Mutating a minibinder against UPF0250 protein A3750_11780

The starting design was a 65-residue helical minibinder lying against the strands of UPF0250 protein A3750_11780, from an unclassified Oleiphilus. Binding was never measured; all structures and outcomes here were computed.

Target sequence: MADVPELEFPCHYPIKVICSNAPEVGEVVGAIVSEHAPGFDRDSIVAQESKNGNFVSLRISFQATDREQLDAMHKAITSVSHVKMVI

Starting design: MSYKGMSKKELEKLILEIVMDFTAGMSPKEFKKFVKEEEKEFGNRESLEAKLYLKVLKKILKKLQ

Modelled complex:
């Protein structure tokens, strides 16, 4: 997909959302991604609990259409109370 | 991740905590493979948090060698 140093839109864009381990965080984050990336399949999210159980990683891939979409989505996701970082 | 209000040092500390929690129990060989896979997927990211994430992974790898 985007092995090129600069993004060319549209492109397949993977992110990892690292959260504290809270039961609703996956649904909240998934709703945000769906809102910003039409056609996103929320069932495609892969959740993985950390070995010590303190965190959950949400692996999410969506079609990125432009820098404004990426910035808006990032801001919305990082504003969720249990989200610690987005890679 | 809200990096608003966090210094670079605070963000690196959080990243270390997260990485240690996800990689607990990995052998040095497994950790090296994990770092290579993460570099392949996120190595071209421009964001501060992605760059710091990879920096922390590389620091841990250096300590294991």
């Amino acid at each position: 997909m985007a092995d090129v140093p600069e993004l060319e839109f549209p492109c397949h864009y993977p992110i990892k959302v690292i959260c504290s381990n809270a039961p609703e965080v996956g649904e909240v984050v998934g709703a945000i991604v769906s809102e910003h990336a039409p056609g996103f399949d929320r069932d495609s999210i892969v959740a993985q609990e950390s070995k010590n159980g303190n965190f959950v990683s949400l692996r999410i891939s969506f079609q990125a259409t432009d820098r404004e979409q990426l910035d808006a989505m990032h801001k919305a996701i990082t504003s969720v109370s249990h989200v610690k970082m987005v890679i | 991740m809200s990096y608003k209000g966090m210094s670079k040092k605070e963000l690196e500390k959080l990243i270390l905590e997260i990485v240690m929690d996800f990689t607990a129990g990995m052998s040095p060989k497994e950790f090296k493979k994990f770092v290579k896979e993460e570099e392949k997927e996120f190595g071209n990211r421009e964001s501060l948090e992605a760059k710091l994430y990879l920096k922390v992974l590389k620091k841990i790898l250096k300590k294991l060698q």

The binder's first helix set I18 and F22 against target I18 and F55, while its D21 hydrogen-bonded to target S50, N52 and N54. From the second helix, F42 rested on target K16 and I87. Each round mutated the incumbent, the best design so far.

Round 1 changed E to R at position 17, F to Y at position 22 and E to L at position 49. In brief, the prediction was far worse. The hydroxyl-bearing Y22 hydrogen-bonded to target Q48 and S57 but left target I18, F55 and V56, possibly a poor trade. Binder R17 only grazed target F55, and L49 exchanged a hydrogen bond to target H74 for nonpolar contacts.

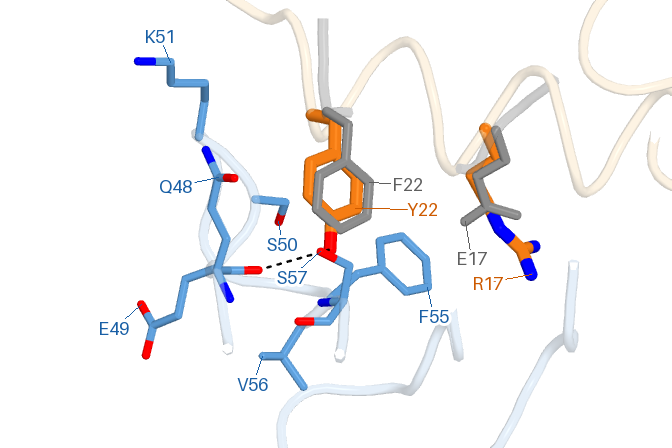
F to Y at position 22 and E to R at position 17, with old side chains gray, new ones orange and target residues, including F55 and S57, blue. Each close-up shows one of several predicted models, with close polar atoms joined by dashes; the description keeps to bonds found in a majority of the models.

Round 2 changed M to L at position 1, I to N at position 15 and E to S at position 17. The variant was predicted to bind less avidly than the incumbent. Position 1 stayed off the interface. Polar N15 still met target M85, probably suiting that greasy side chain less well, while the short S17 scarcely reached target F55.

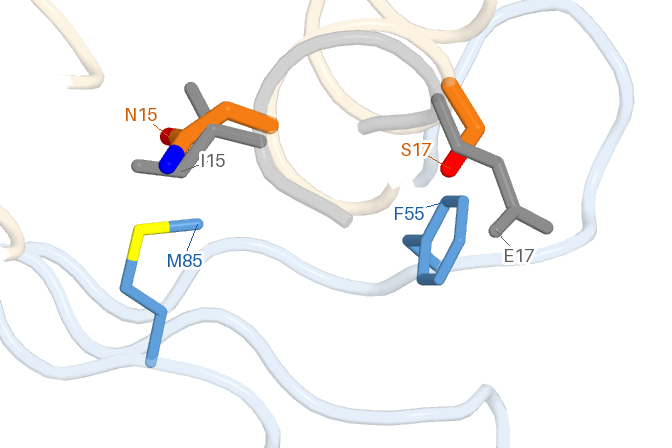
I to N at position 15 and E to S at position 17, with target F55 and M85.

Round 3 changed I to W at position 15, E to Y at position 17 and F to E at position 42. This weakened predicted affinity. Binder W15 reached beyond target M85 to I18 and I87, but binder I18 lost M85. The new glutamate replaced packing on target K16 and I87 with a salt bridge to K16, perhaps insufficient compensation.

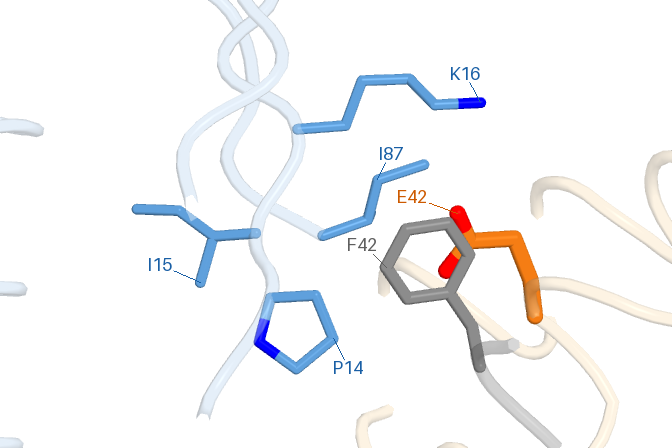
F to E at position 42, beside target K16 and I87.

Round 4 changed E to Y at position 17 and F to Y at position 22. One would expect much weaker binding than the incumbent's. Position 17 kept its contact with target F55, while Y22 again gained hydrogen bonds and lost target I18 and V56. The repetition cast suspicion on Y22 without isolating it.

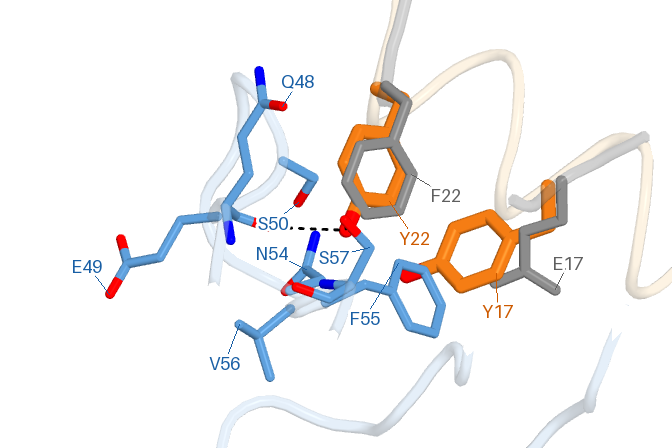
F to Y at position 22 and E to Y at position 17, near target Q48, F55 and S57.

Round 5 changed K to I at position 4, F to I at position 22 and A to E at position 24. The computed verdict was much worse. Binder I4 found target H74 and T78, and E24 hydrogen-bonded to target N52. However, the smaller I22 no longer reached target S50, V56 or S57, and D21 lost its backbone bond to target K51.

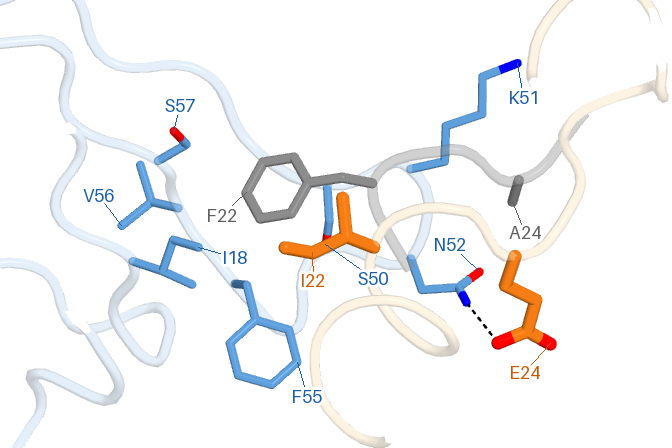
F to I at position 22 and A to E at position 24, with target I18, N52 and F55.

Round 6 changed F to W at position 22 and A to Q at position 24. The variant was predicted to bind far less avidly. Although Q24 added a hydrogen bond to target N52, W22 shifted from target I18 and F55 toward Q48 and E49, suggesting that the larger ring fitted poorly.

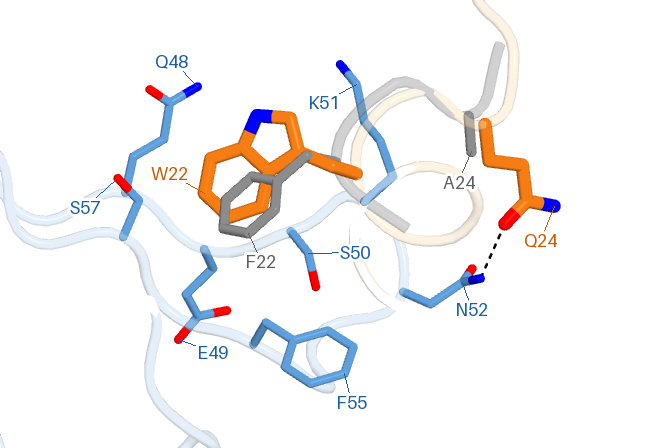
F to W at position 22 and A to Q at position 24, near target Q48 and N52.

Round 7 changed E to K at position 38, E to M at position 41 and F to Y at position 42. Modelled affinity fell. Position 38 had formed a salt bridge with target K16 and now placed a presumably repulsive positive charge beside it. Binder M41 left target P14, and Y42 retained only target I87.

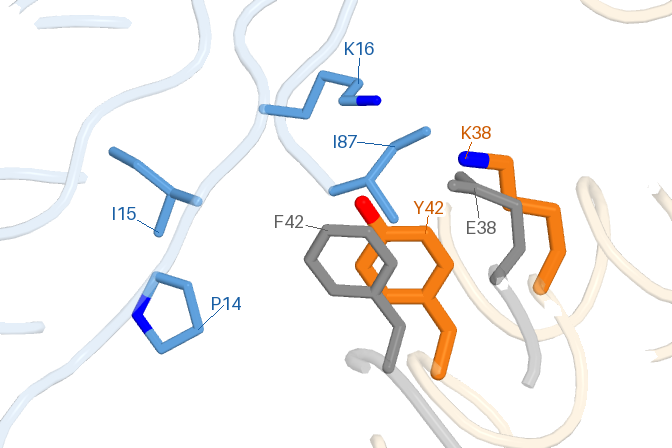
F to Y at position 42 and E to K at position 38, beside target K16 and I87.

Round 8 changed E to H at position 17 and F to M at position 22. One would expect a looser hold on the target. Binder H17 still lay against target F55, but flexible M22 touched only target S50, where the ring had covered a broad patch.

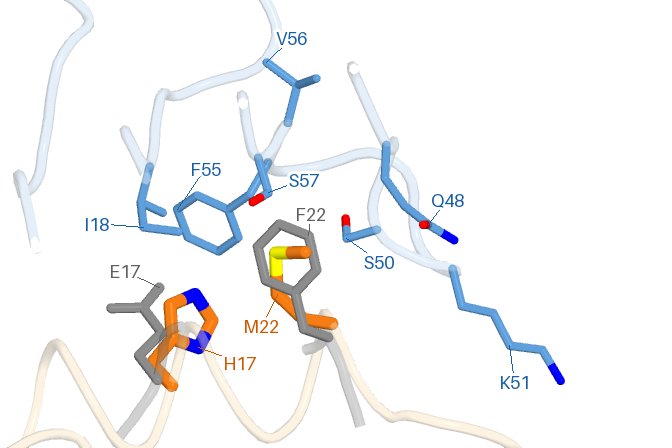
F to M at position 22 and E to H at position 17, with target S50 and F55.

Round 9 changed I to Y at position 18 and E to P at position 49. In a word, the prediction was better, and this became the incumbent. Binder Y18 kept target I18 and F55 and traded M85 for S57, while binder L11 picked up M85. Binder F22 lost target I18 and F55, a loss the new ring may have covered. Proline gave up the hydrogen bond to target H74 and merely brushed V86 and I87. Neither mutation could be credited alone.

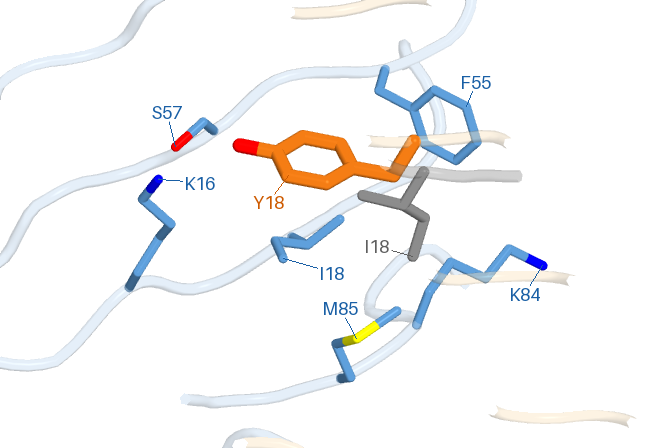
I to Y at position 18, among target I18, F55, S57 and M85.

Round 10 changed Y to N at position 18 and F to L at position 42. The variant was expected to bind far less avidly than the new incumbent. Both smaller side chains covered less surface: N18 lost target F55 and S57, and L42 lost target I15, K16 and R59.

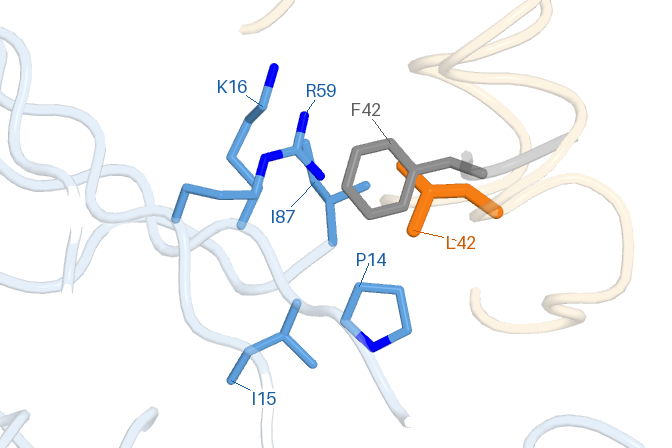
F to L at position 42, near target K16, R59 and I87.

Round 11 changed P to Y at position 49 and A to W at position 50. This sharply weakened predicted affinity. Both positions had only skimmed the target; now Y49 met target M85 and W50 met target I87. The added bulk may have disturbed neighboring packing, since binder L14 lost target M85 and F42 lost target R59.

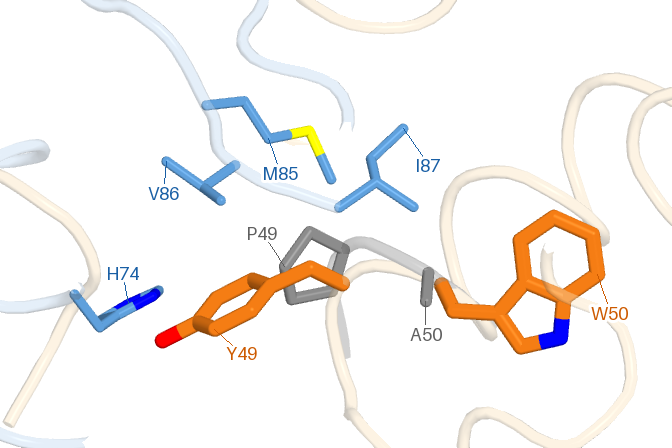
P to Y at position 49 and A to W at position 50, with target M85 and I87.

Round 12 changed I to K at position 15 and F to V at position 42. One would expect far weaker binding. Lysine put a charge against nonpolar target M85, while valine, apparently too short, lost all the ring's contacts around target K16 and I87.

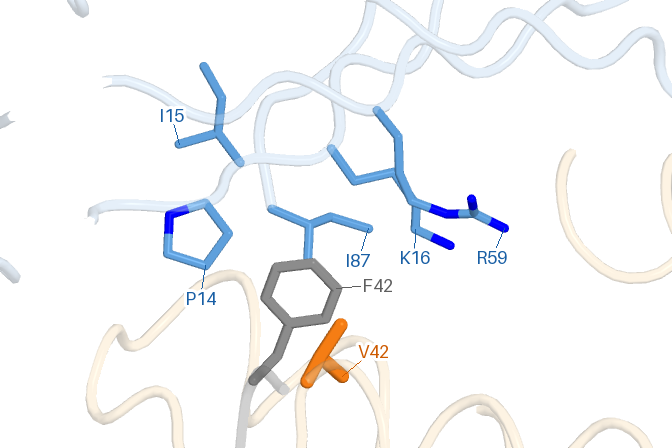
F to V at position 42, with target K16 and I87.

Round 13 changed R to K at position 45 and E to R at position 46. The prediction, in a word, was neutral, so the incumbent stayed. Binder K45 kept the hydrogen bond to target P14's backbone and added another to I87's, while R46 gained backbone bonding to target D3. These extra contacts brought no evident benefit.

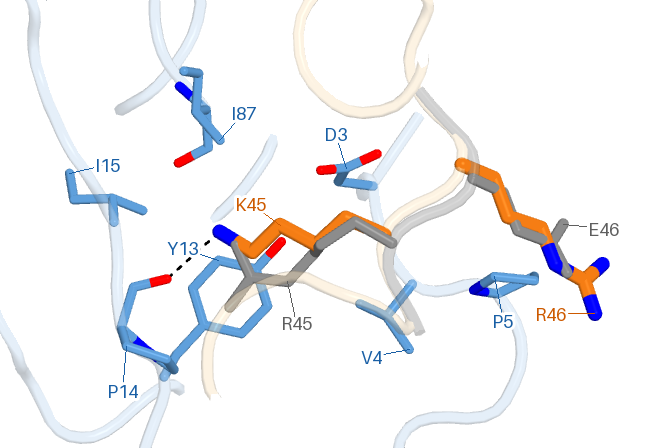
R to K at position 45 and E to R at position 46, near target D3, P14 and I87.

Round 14 changed Y to I at position 18, F to H at position 22 and P to E at position 49. The variant was predicted to bind much less avidly. Besides undoing round 9, it put a smaller, more polar ring at position 22, which kept target Q48 but lost S50 and S57.

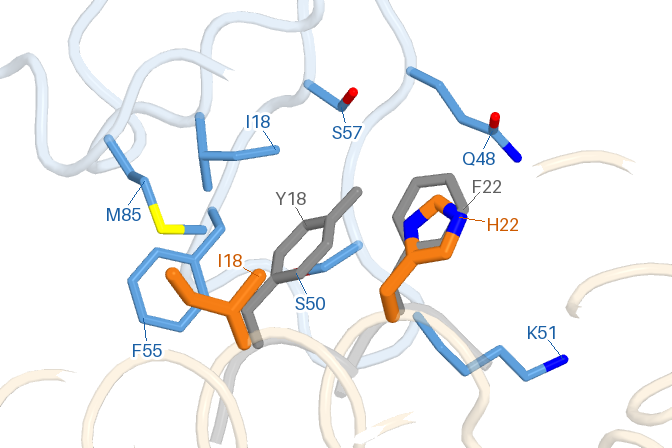
Y to I at position 18 and F to H at position 22, with target Q48, F55 and S57.

Round 15 changed F to V at position 34 and E to Q at position 41. Predicted affinity stayed about level, and neither mutation was kept. Binder F34 had hardly touched the target, and Q41 replaced a salt bridge to target R59 with a hydrogen bond, suggesting that charge was dispensable there.

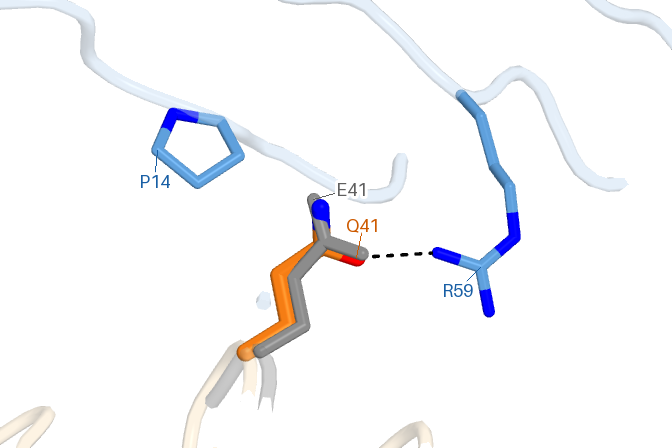
E to Q at position 41, beside target P14 and R59.

Round 16 changed Y to E at position 18, F to L at position 42 and E to Y at position 46. One would expect a much weaker grip. Binder E18 set a charge against nonpolar target I18 and F55, probably at a cost, and L42 again held only target I87. Position 46 moved from target P5 to D3.

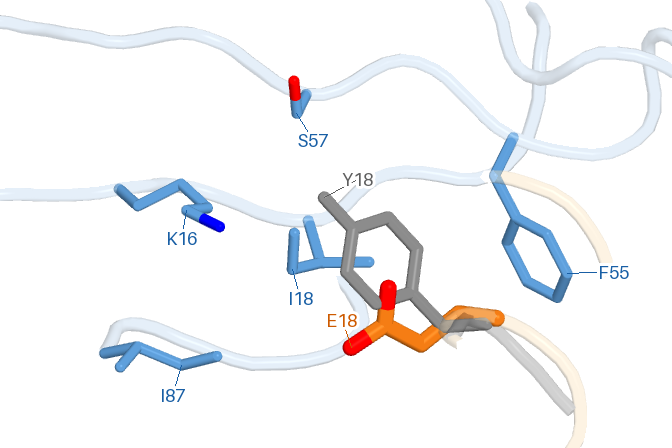
Y to E at position 18, near target I18 and F55.

Round 17 changed K to M at position 4, Y to I at position 18 and R to K at position 45. The computed verdict was better, and all were kept. Position 4 gave up hydrogen bonds to the target backbone, stayed on target T78 and added K84. Binder I18 regained target M85, F22 returned to target F55 and V56, and K45 added packing and a hydrogen bond at target I87. Their separate contributions remained unresolved.

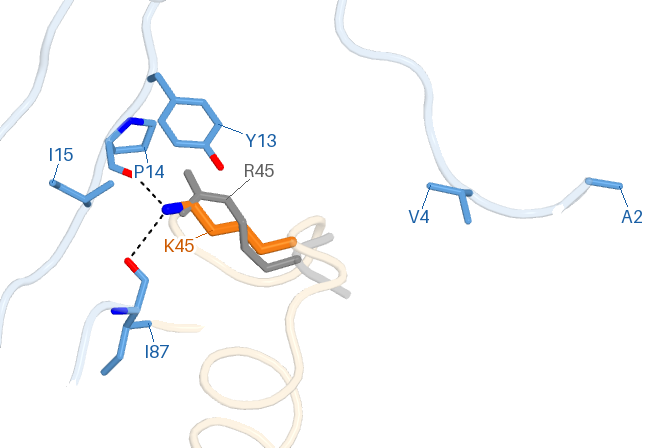
R to K at position 45, among target Y13, P14 and I87.

That design was the overall best, predicted to be far better than the start. It carried K to M at position 4, R to K at position 45 and E to P at position 49.

Final design: MSYMGMSKKELEKLILEIVMDFTAGMSPKEFKKFVKEEEKEFGNKESLPAKLYLKVLKKILKKLQ

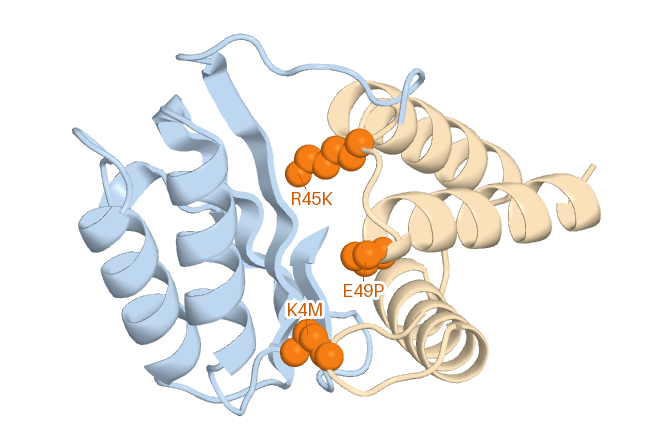
The final complex, with the target pale blue, the binder pale orange and side chains that differ from the start as orange spheres.

The predictions favored phenylalanine at binder position 22, across target S50 and F55 to S57, and at position 42, against target K16 and I87. Every replacement fared worse, though always alongside other mutations. They also favored isoleucine or tyrosine at position 18 over target I18 and F55, isoleucine at position 15 on target M85, and glutamate at position 38 opposite target K16. Lysine or arginine suited position 45, bonding to the target backbone, and the best design paired these with M4 and P49. Binder D21 supplied hydrogen bonds around target N52 but was never varied.

The predictions argued against charged or small polar residues at binder positions 15 and 18, a positive charge beside target K16, and bulky rings at binder positions 49 and 50 together. New hydrogen bonds or salt bridges did not appear to repay the loss of either interface phenylalanine.